Pairing with open strand edges: a minibinder against a DUF2804 domain

Strands at the edge of a sheet have backbone groups looking for hydrogen-bond partners, and a binder can supply them by adding a strand of its own. The side chains around those edges must be satisfied too. On this target, the DUF2804 domain-containing protein from Bacillota, they are a mixture: greasy and aromatic patches lie close to arginines, lysines and acids. A binder therefore has to pair its backbone, bury oily groups and place charges correctly, all at once.

Every structure here is a model, and every effect described is computed from how a prediction model judges the interface, not measured in a laboratory.

Target sequence: MPFGFNIGYGFGDTSAASENMVFYADKCHKLDQVVFNIPPDSFVKPWTFSSNDGRFEMDFVPIIDRYAKMNAVIISSVQHQVFGRFTGRVVLDDGRTLEIRDLMGFAEKVSNTW

Starting minibinder sequence: GSEYVGVSVFTTEKLIKQFLKELKKKFPDLEFIGEVEIEDDVDDDFVVEETIYVFKYKNRLYYFVQRRLRDKDDDDPEPYPVALIKESDDDDD

A model of the two together, with the target as the first chain:
């Protein structure tokens, strides 16, 4: 059965990065807010995600961190593209619960300083 | 400075297209320009495959990127992630 999700935050008022959605069986289920619990001391330690309404709860077990850093004259950009596996649960709009196991994916964090 | 964090995972291209349609509903002026597939050899064990969806919005280009990690030892890899999904219902039995 096809499954997917998009979650994110950042860039001030841009809502495109914050379109928190789950897709299952050709239906879209919109989430409210999702908290990203990123380990402060390493991107390759497990992350967790939870929605404010309890409908999205995921553990993320990293495999590799595809790290990139760019230093221009005025701007520095640090990118962490962390690949790993998601395991958790999702509650759909109709109340069904999905248990997800070992779904390969990636999570990214991009920090720009100037 | 600025910071963003995001996750985007889809098990089929159809679902990716469905997500892009949802974005179009919120941003009606969003114009899809095209898609590009690239591959990057990241280490001895892994390749990263990227599909870049390019959009134009208010005279600027924007990119939505799907990334997949592929093991170099996998002779016949799946083109998209495969999910192990168990659906629970209201009935205990």
């Amino acid at each position: 059965m096809p499954f997917g999700f998009n979650i994110g935050y950042g860039f001030g008022d841009t809502s495109a990065a914050s379109e928190n959605m789950v897709f299952y069986a050709d239906k879209c289920h919109k989430l409210d807010q999702v908290v990203f619990n990123i380990p402060p001391d390493s991107f390759v330690k497990p992350w967790t995600f939870s929605s404010n309404d309890g409908r999205f709860e995921m553990d993320f077990v990293p495999i590799i961190d595809r790290y990139a850093k760019m230093n221009a004259v005025i701007i520095s950009s640090v990118q962490h593209q962390v690949f790993g596996r998601f395991t958790g649960r999702v509650v759909l709009d109709d109340g069904r619960t999905l248990e997800i196991r070992d779904l390969m994916g990636f999570a990214e964090k991009v920090s720009n300083t100037w | 400075g600025s910071e963003y964090v995001g996750v985007s995972v889809f098990t089929t291209e159809k679902l990716i297209k469905q997500f892009l349609k949802e974005l179009k509903k919120k941003f009606p002026d969003l114009e899809f320009i095209g898609e590009v597939e690239i591959e990057d050899d990241v280490d001895d064990d892994f390749v990263v495959e990227e599909t870049i969806y390019v959009f134009k919005y208010k005279n600027r280009l924007y990119y939505f990127v799907q990334r997949r990690l592929r093991d170099k030892d996998d002779d016949d890899p799946e083109p998209y992630p495969v999910a192990l999904i168990k659906e629970s219902d209201d009935d205990d039995d």

In the starting model, the binder's first strand runs between two target strands, pairing with Phe3 to Ile7 on one side and Glu108 to Asn112 on the other. Its helix covers the target's Met21 and Phe23, and its last strand pairs with the target's Thr97 to Arg101. This is the baseline.

The first design combines two mutations, Phe19 to Tyr and Leu69 to Gly. Phe19, on the helix, sits against the target's Asn6, Met21 and Phe23. Leu69, on strand 4, touches the target's Ile63, Ile64 and Phe83. With both in place, the binder is predicted to underperform the baseline by a wide margin, and the baseline stays. The model finds no reliable placement for either new residue. Losing Leu69's whole side chain and adding a hydroxyl at 19 could both hurt greasy contacts, but the two effects can't be separated.

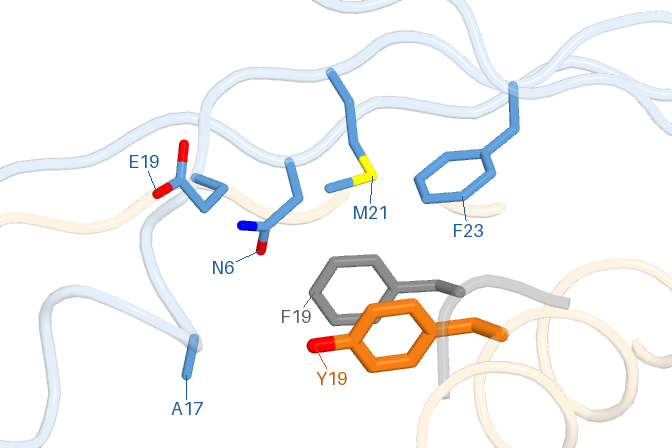
Phe19 to Tyr, with the old side chain in gray, the new one in orange and the target's residues, including Asn6, Met21 and Phe23, in blue. Each close-up shows one of several predicted models, with close polar atoms joined by dashes; the text goes by what most predictions agree on, which may be fewer bonds.

The next design pairs Gly6 to Leu with Glu78 to Lys. Gly6, in strand 1, offers only a backbone hydrogen bond to the target's Glu108; Glu78, in a loop, has no steady target contact. The double variant is a predicted keeper, modelled to bind the target better, and both mutations join the baseline. Leu6 keeps the backbone bond and adds contact with the target's Phe11, a plausible greasy gain. Lys78 still touches nothing, though its share is untested.

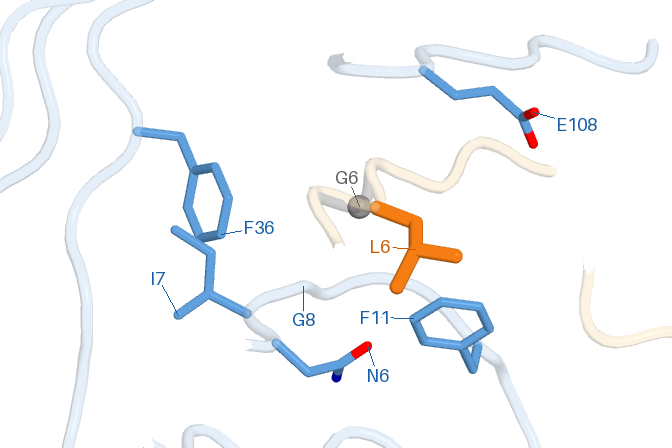
Gly6 to Leu, near the target's Phe11 and Glu108.

Now Arg68 to Glu, on strand 4, where Arg68 only grazes the target's Phe83. Relative to the baseline, predicted binding deteriorates sharply, so Arg68 stays. Glu68 grazes the same phenylalanine. The mutation reverses a charge, but the local contacts don't explain so large a drop.

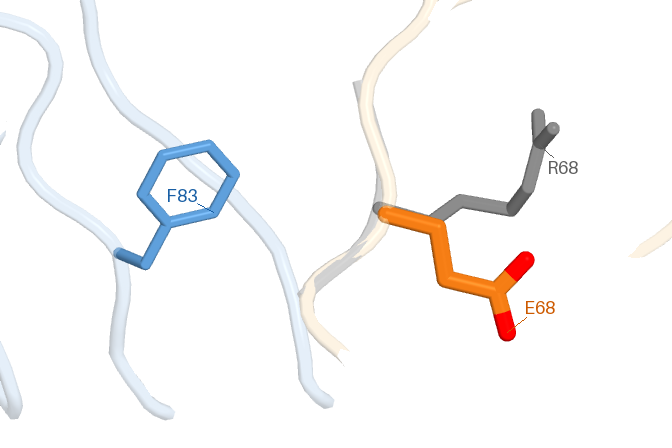
Arg68 to Glu, beside the target's Phe83.

Another design changes Arg68 to Phe and Leu69 to Val. The old residues are the grazing arginine and the leucine that rests on the target's Ile63, Ile64 and Phe83. With this pair, the binder is expected to fall far short of the baseline, which is kept. Neither new side chain gets a trustworthy position. Valine is smaller than leucine and may fill the greasy site less well, but the arginine's loss could matter as much.

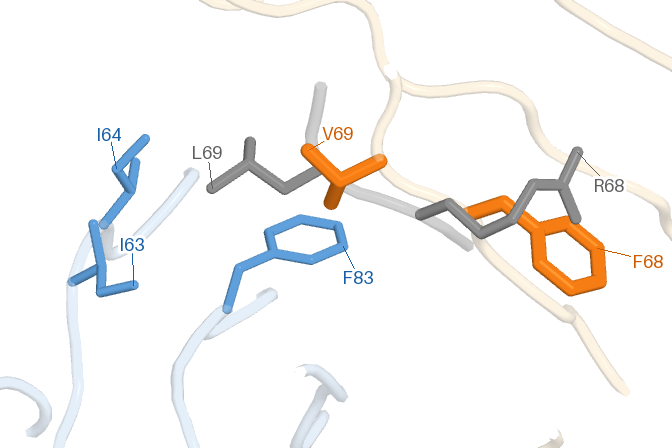
Arg68 to Phe and Leu69 to Val, near the target's Ile63, Ile64 and Phe83.

Two aromatic residues change next: Phe27 to His, in the loop after the helix, and Tyr62 to Phe, on strand 4. Phe27 touches the target's Ala16 and Ala17; Tyr62 has no steady contact. The double variant is another predicted keeper, with better computed binding, and both mutations are carried forward. His27 makes only slight contact with the target's Ser15, while Phe62 reaches Thr14. Shedding the tyrosine's hydroxyl may ease that approach, but the pair was never split.

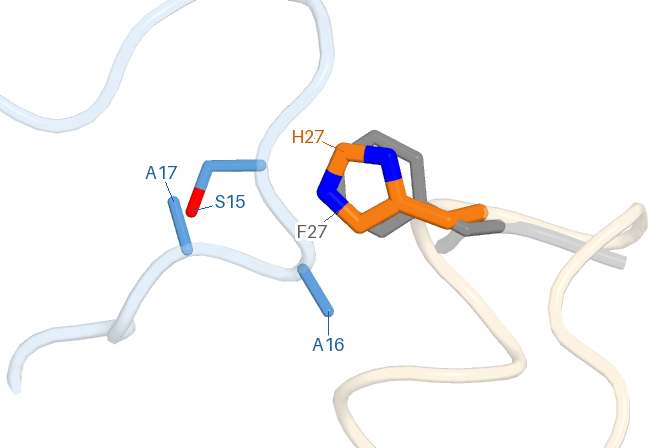
Phe27 to His, near the target's Ser15, Ala16 and Ala17.

Lys72 to Arg and Pro77 to Glu both fall in a loop, and neither original residue has a steady target contact. Relative to the baseline, predicted binding deteriorates, so both are dropped. The new residues touch nothing either. Ser8 loses its backbone hydrogen bond to the target's Phe106, but how distant loop changes would cause that is unclear.

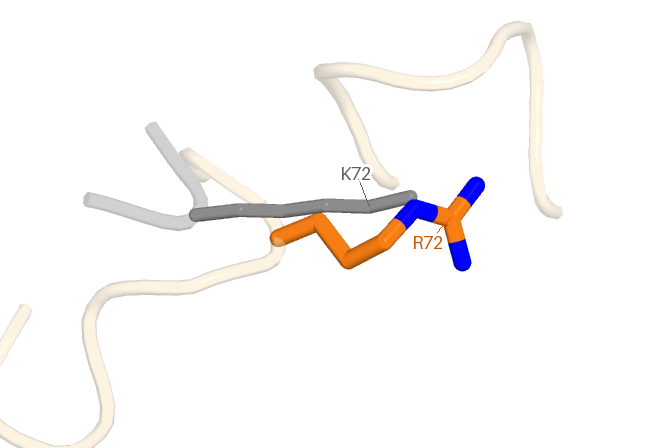
Lys72 to Arg, with no target residue close enough to be drawn.

Tyr57 to Asp and Glu87 to Met come together. Tyr57, on strand 3, has no steady contact. Glu87, on the last strand, forms a salt bridge with the target's Arg96, hydrogen-bonds to Tyr24 and touches Leu98. With both mutations, the binder is predicted to do much worse than the baseline, which is retained. Met87 has no steady target contact. It is uncharged and can't replace the salt bridge, a likely part of the loss, though Asp57 may contribute.

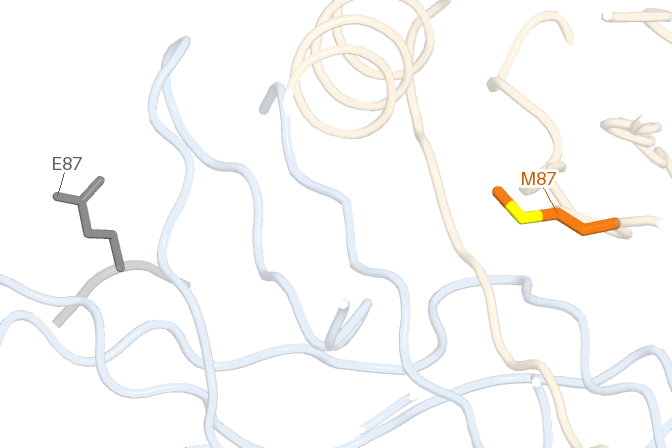
Glu87 to Met, with the old binder laid onto the new pose and no target residue close enough to be drawn.

Phe19 to Arg is tested alone. The phenylalanine still lies against the target's Asn6, Met21 and Phe23. This variant is a predicted drop, binding the target far worse in the model, and Phe19 stays. Arg19's side chain instead hydrogen-bonds to the backbone of the target's Ala16. A charged group probably suits this largely greasy spot poorly.

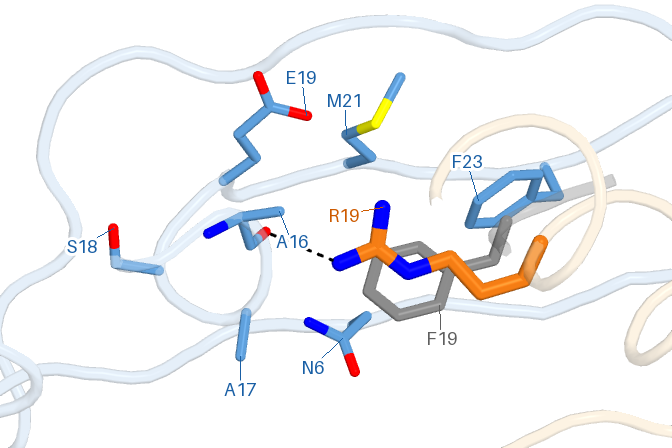
Phe19 to Arg, near the target's Asn6, Ala16, Met21 and Phe23.

The same Phe19 to Arg mutation then appears beside Gln18 to Arg. Gln18 touches the target's Phe23 and Asp26, and its side chain hydrogen-bonds to Asp26's backbone. Relative to the baseline, predicted binding again deteriorates sharply, and neither mutation is kept. Arg18 holds on to Asp26 but loses Phe23. Arg19 gains a salt bridge with the target's Glu19, apparently too little to make up for the lost aromatic packing.

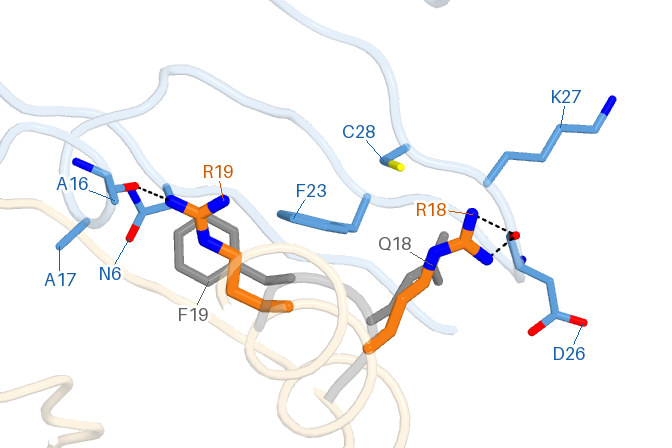
Gln18 to Arg and Phe19 to Arg, near the target's Asn6, Ala16, Phe23 and Asp26.

Leu23 to Phe, on the helix, is joined by Val82 to Ala, in a loop. Leu23 rests against the target's Glu19, and Val82 has a marginal contact with Leu103. With these changes, the binder is predicted to underperform the baseline, which stands. Phe23 reaches the target's Thr14, Ser15 and Ala16, while Ala82 remains marginal. More contacts don't help here; the larger ring may fit awkwardly, but the pair leaves that open.

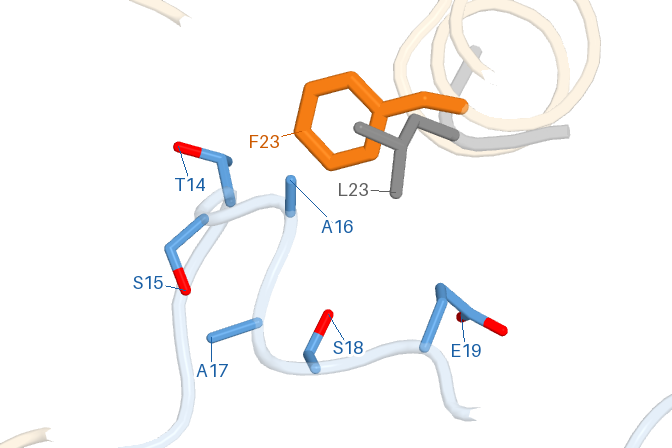
Leu23 to Phe, near the target's Thr14, Ser15, Ala16 and Glu19.

Ile38 to Val is a small trim on strand 2, at a residue with no steady target contact. For this variant the model sees no real gain and no real loss, and the baseline is left unchanged. Val38 also touches nothing, which fits a mild change away from the interface.

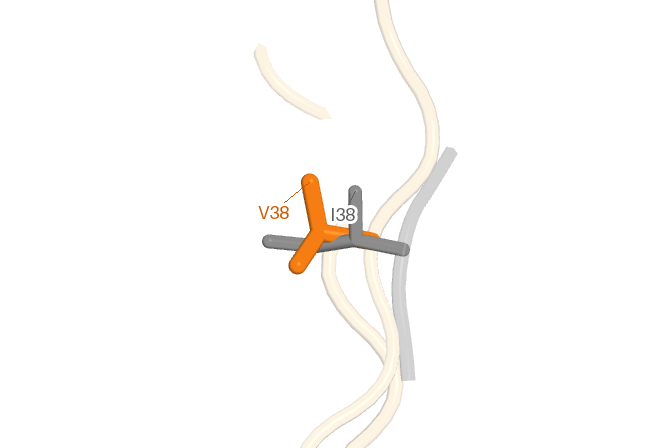
Ile38 to Val, with no target residue close enough to be drawn.

Next comes Leu84 to Asp, on the last strand. Leu84 makes a backbone hydrogen bond to the target's Arg101 and lies against its side chain. Relative to the baseline, predicted binding improves, and Asp84 is carried forward. Both contacts with Arg101 remain. What changes is the charge: an acid beside an arginine is a more natural match than a leucine.

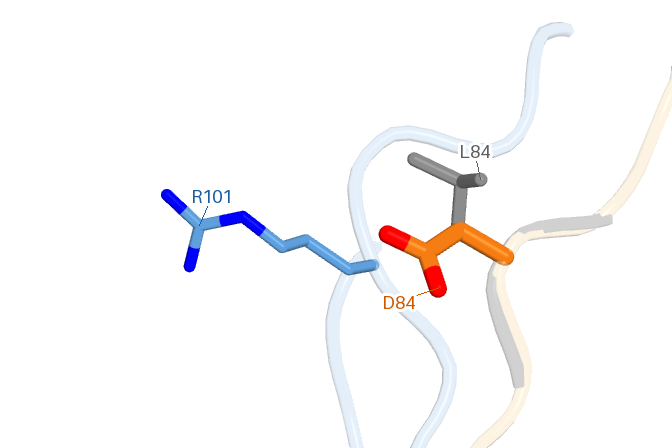
Leu84 to Asp, beside the target's Arg101.

Phe19 to Arg returns on this updated baseline, where Phe19 has the same three target neighbors, Asn6, Met21 and Phe23. With the arginine in place, the binder is once more predicted to perform far worse, and Phe19 is kept. Arg19 still touches Phe23 and hydrogen-bonds to Ala17's backbone, but loses Asn6 and Met21. The poor match between charge and greasy surroundings again seems the likeliest reason.

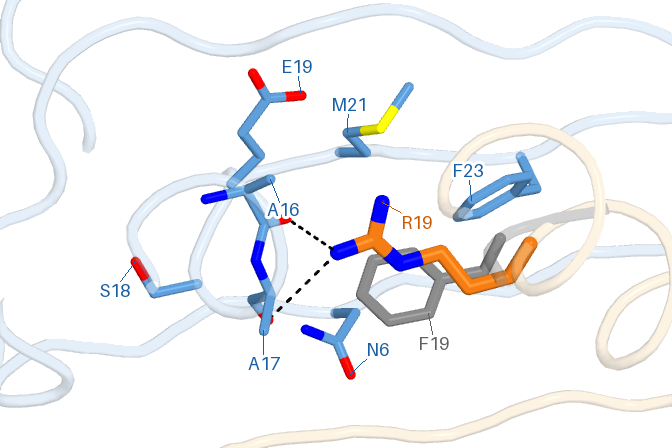
Phe19 to Arg on the updated baseline, near the target's Asn6, Ala17, Met21 and Phe23.

Pro77 to Glu is tried again, now with Lys86 to Phe. Pro77 has no steady contact; Lys86, on the last strand, makes a backbone hydrogen bond to the target's Glu99. This variant is a predicted drop, with weaker computed binding, and neither mutation stays. Phe86 keeps the backbone bond but gives up a positive charge near an acid, which may matter. Glu77, again without contact, can't be ruled out.

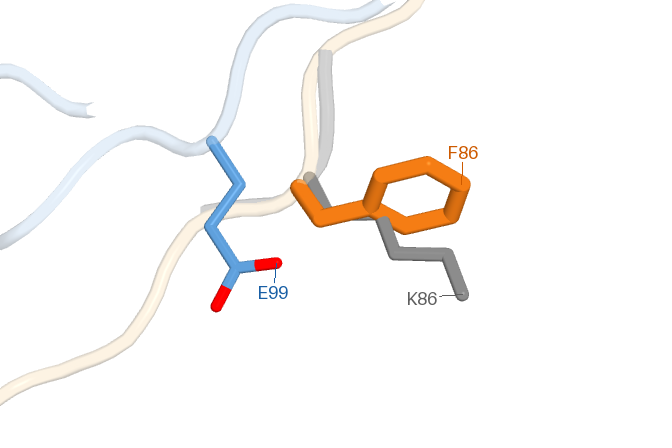
Lys86 to Phe, beside the target's Glu99.

Asp84 to Leu restores the original residue and is paired with Asp89 to Ser. Asp84 contacts the target's Arg101 through backbone and side chain; Asp89 has no steady contact. Relative to the baseline, predicted binding deteriorates, so both aspartates remain. Leu84 keeps only the backbone bond. Losing the negative charge beside Arg101 is a reasonable explanation, with Asp89's part unknown.

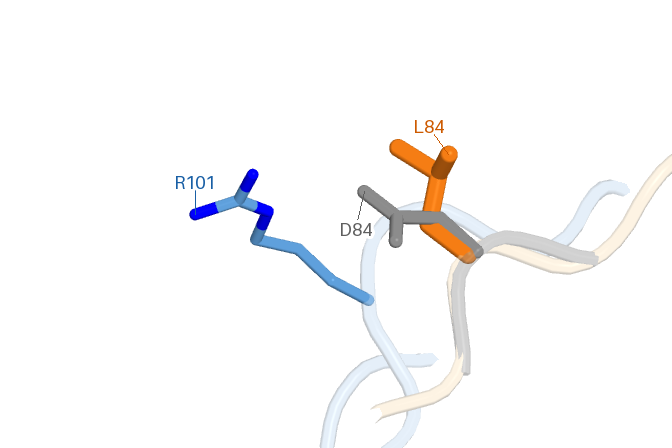
Asp84 to Leu, beside the target's Arg101.

Leu6 to Gly, also a return to the original residue, is combined with Asp84 to Ala. Leu6 touches the target's Phe106 and Glu108, and Asp84 sits against Arg101. With both changed, the binder is predicted to underperform the baseline, which is kept. Gly6 and Ala84 retain their backbone hydrogen bonds but lose their side-chain contacts. One gives up greasy surface and the other a charge, and either could be responsible.

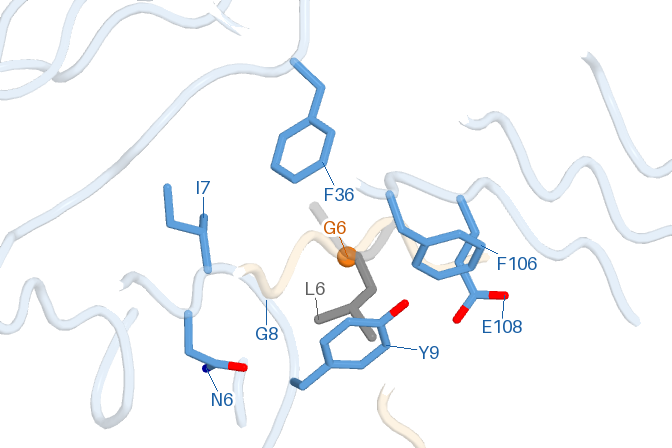
Leu6 to Gly, near the target's Phe106 and Glu108.

Val7 to Leu, in the middle of strand 1, is paired with Gln66 to Val on strand 4. Val7 nestles among the target's Phe5, Ile7, Phe36, Phe49, Phe86 and Ala107, and Gln66 lightly meets Asn6 and Phe106. This variant is a predicted drop, binding far worse in the model, and the baseline survives. Leu7 keeps its backbone bond to Ile7 but loses side-chain contact with Ile7 and Ala107; Val66 has no steady contact. Leucine's extra bulk may fit poorly, though the change at 66 could share the blame.

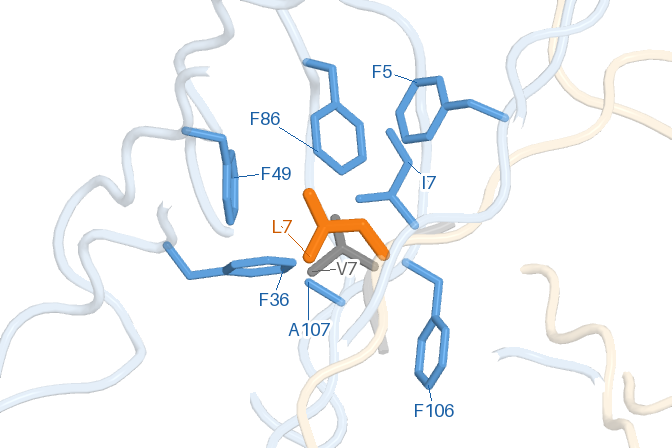
Val7 to Leu, near the target's Phe5, Ile7, Phe36, Phe49, Phe86 and Ala107.

The best design overall is therefore the start plus Gly6 to Leu, Glu78 to Lys, Phe27 to His, Tyr62 to Phe and Leu84 to Asp. It is predicted to bind far better than the starting design.

Final binder sequence: GSEYVLVSVFTTEKLIKQFLKELKKKHPDLEFIGEVEIEDDVDDDFVVEETIYVFKYKNRLFYFVQRRLRDKDDDDPKPYPVADIKESDDDDD

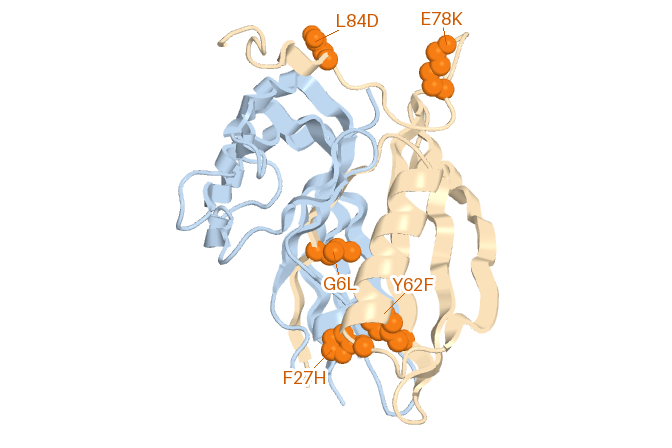
The whole final complex, with the target in pale blue, the binder in pale orange and the side chains that differ from the start as orange spheres.

What does this target want from a binder? The predictions favor a first strand that pairs its backbone with both neighboring target strands. Within it, position 7 appears to want a compact greasy residue such as valine, and position 6 seems to benefit from leucine over glycine, though both lessons come from paired mutations.

The clearest demand is at position 19: keep phenylalanine against the target's Met21 and Phe23. Arginine is predicted to do far worse there each time, even when it finds new polar partners. Leucine at 69 looks similarly valuable beside Ile63, Ile64 and Phe83, but it was never changed alone.

On the last strand, charge matters. The predictions favor an acid at 84 beside the target's Arg101, and probably one at 87 facing Arg96. They also speak against glutamate at 68, even though the contacts there don't show why. Avoid charge in the greasy helix contact, be wary of glutamate at 77, and don't assume that a larger side chain with more contacts will improve predicted binding.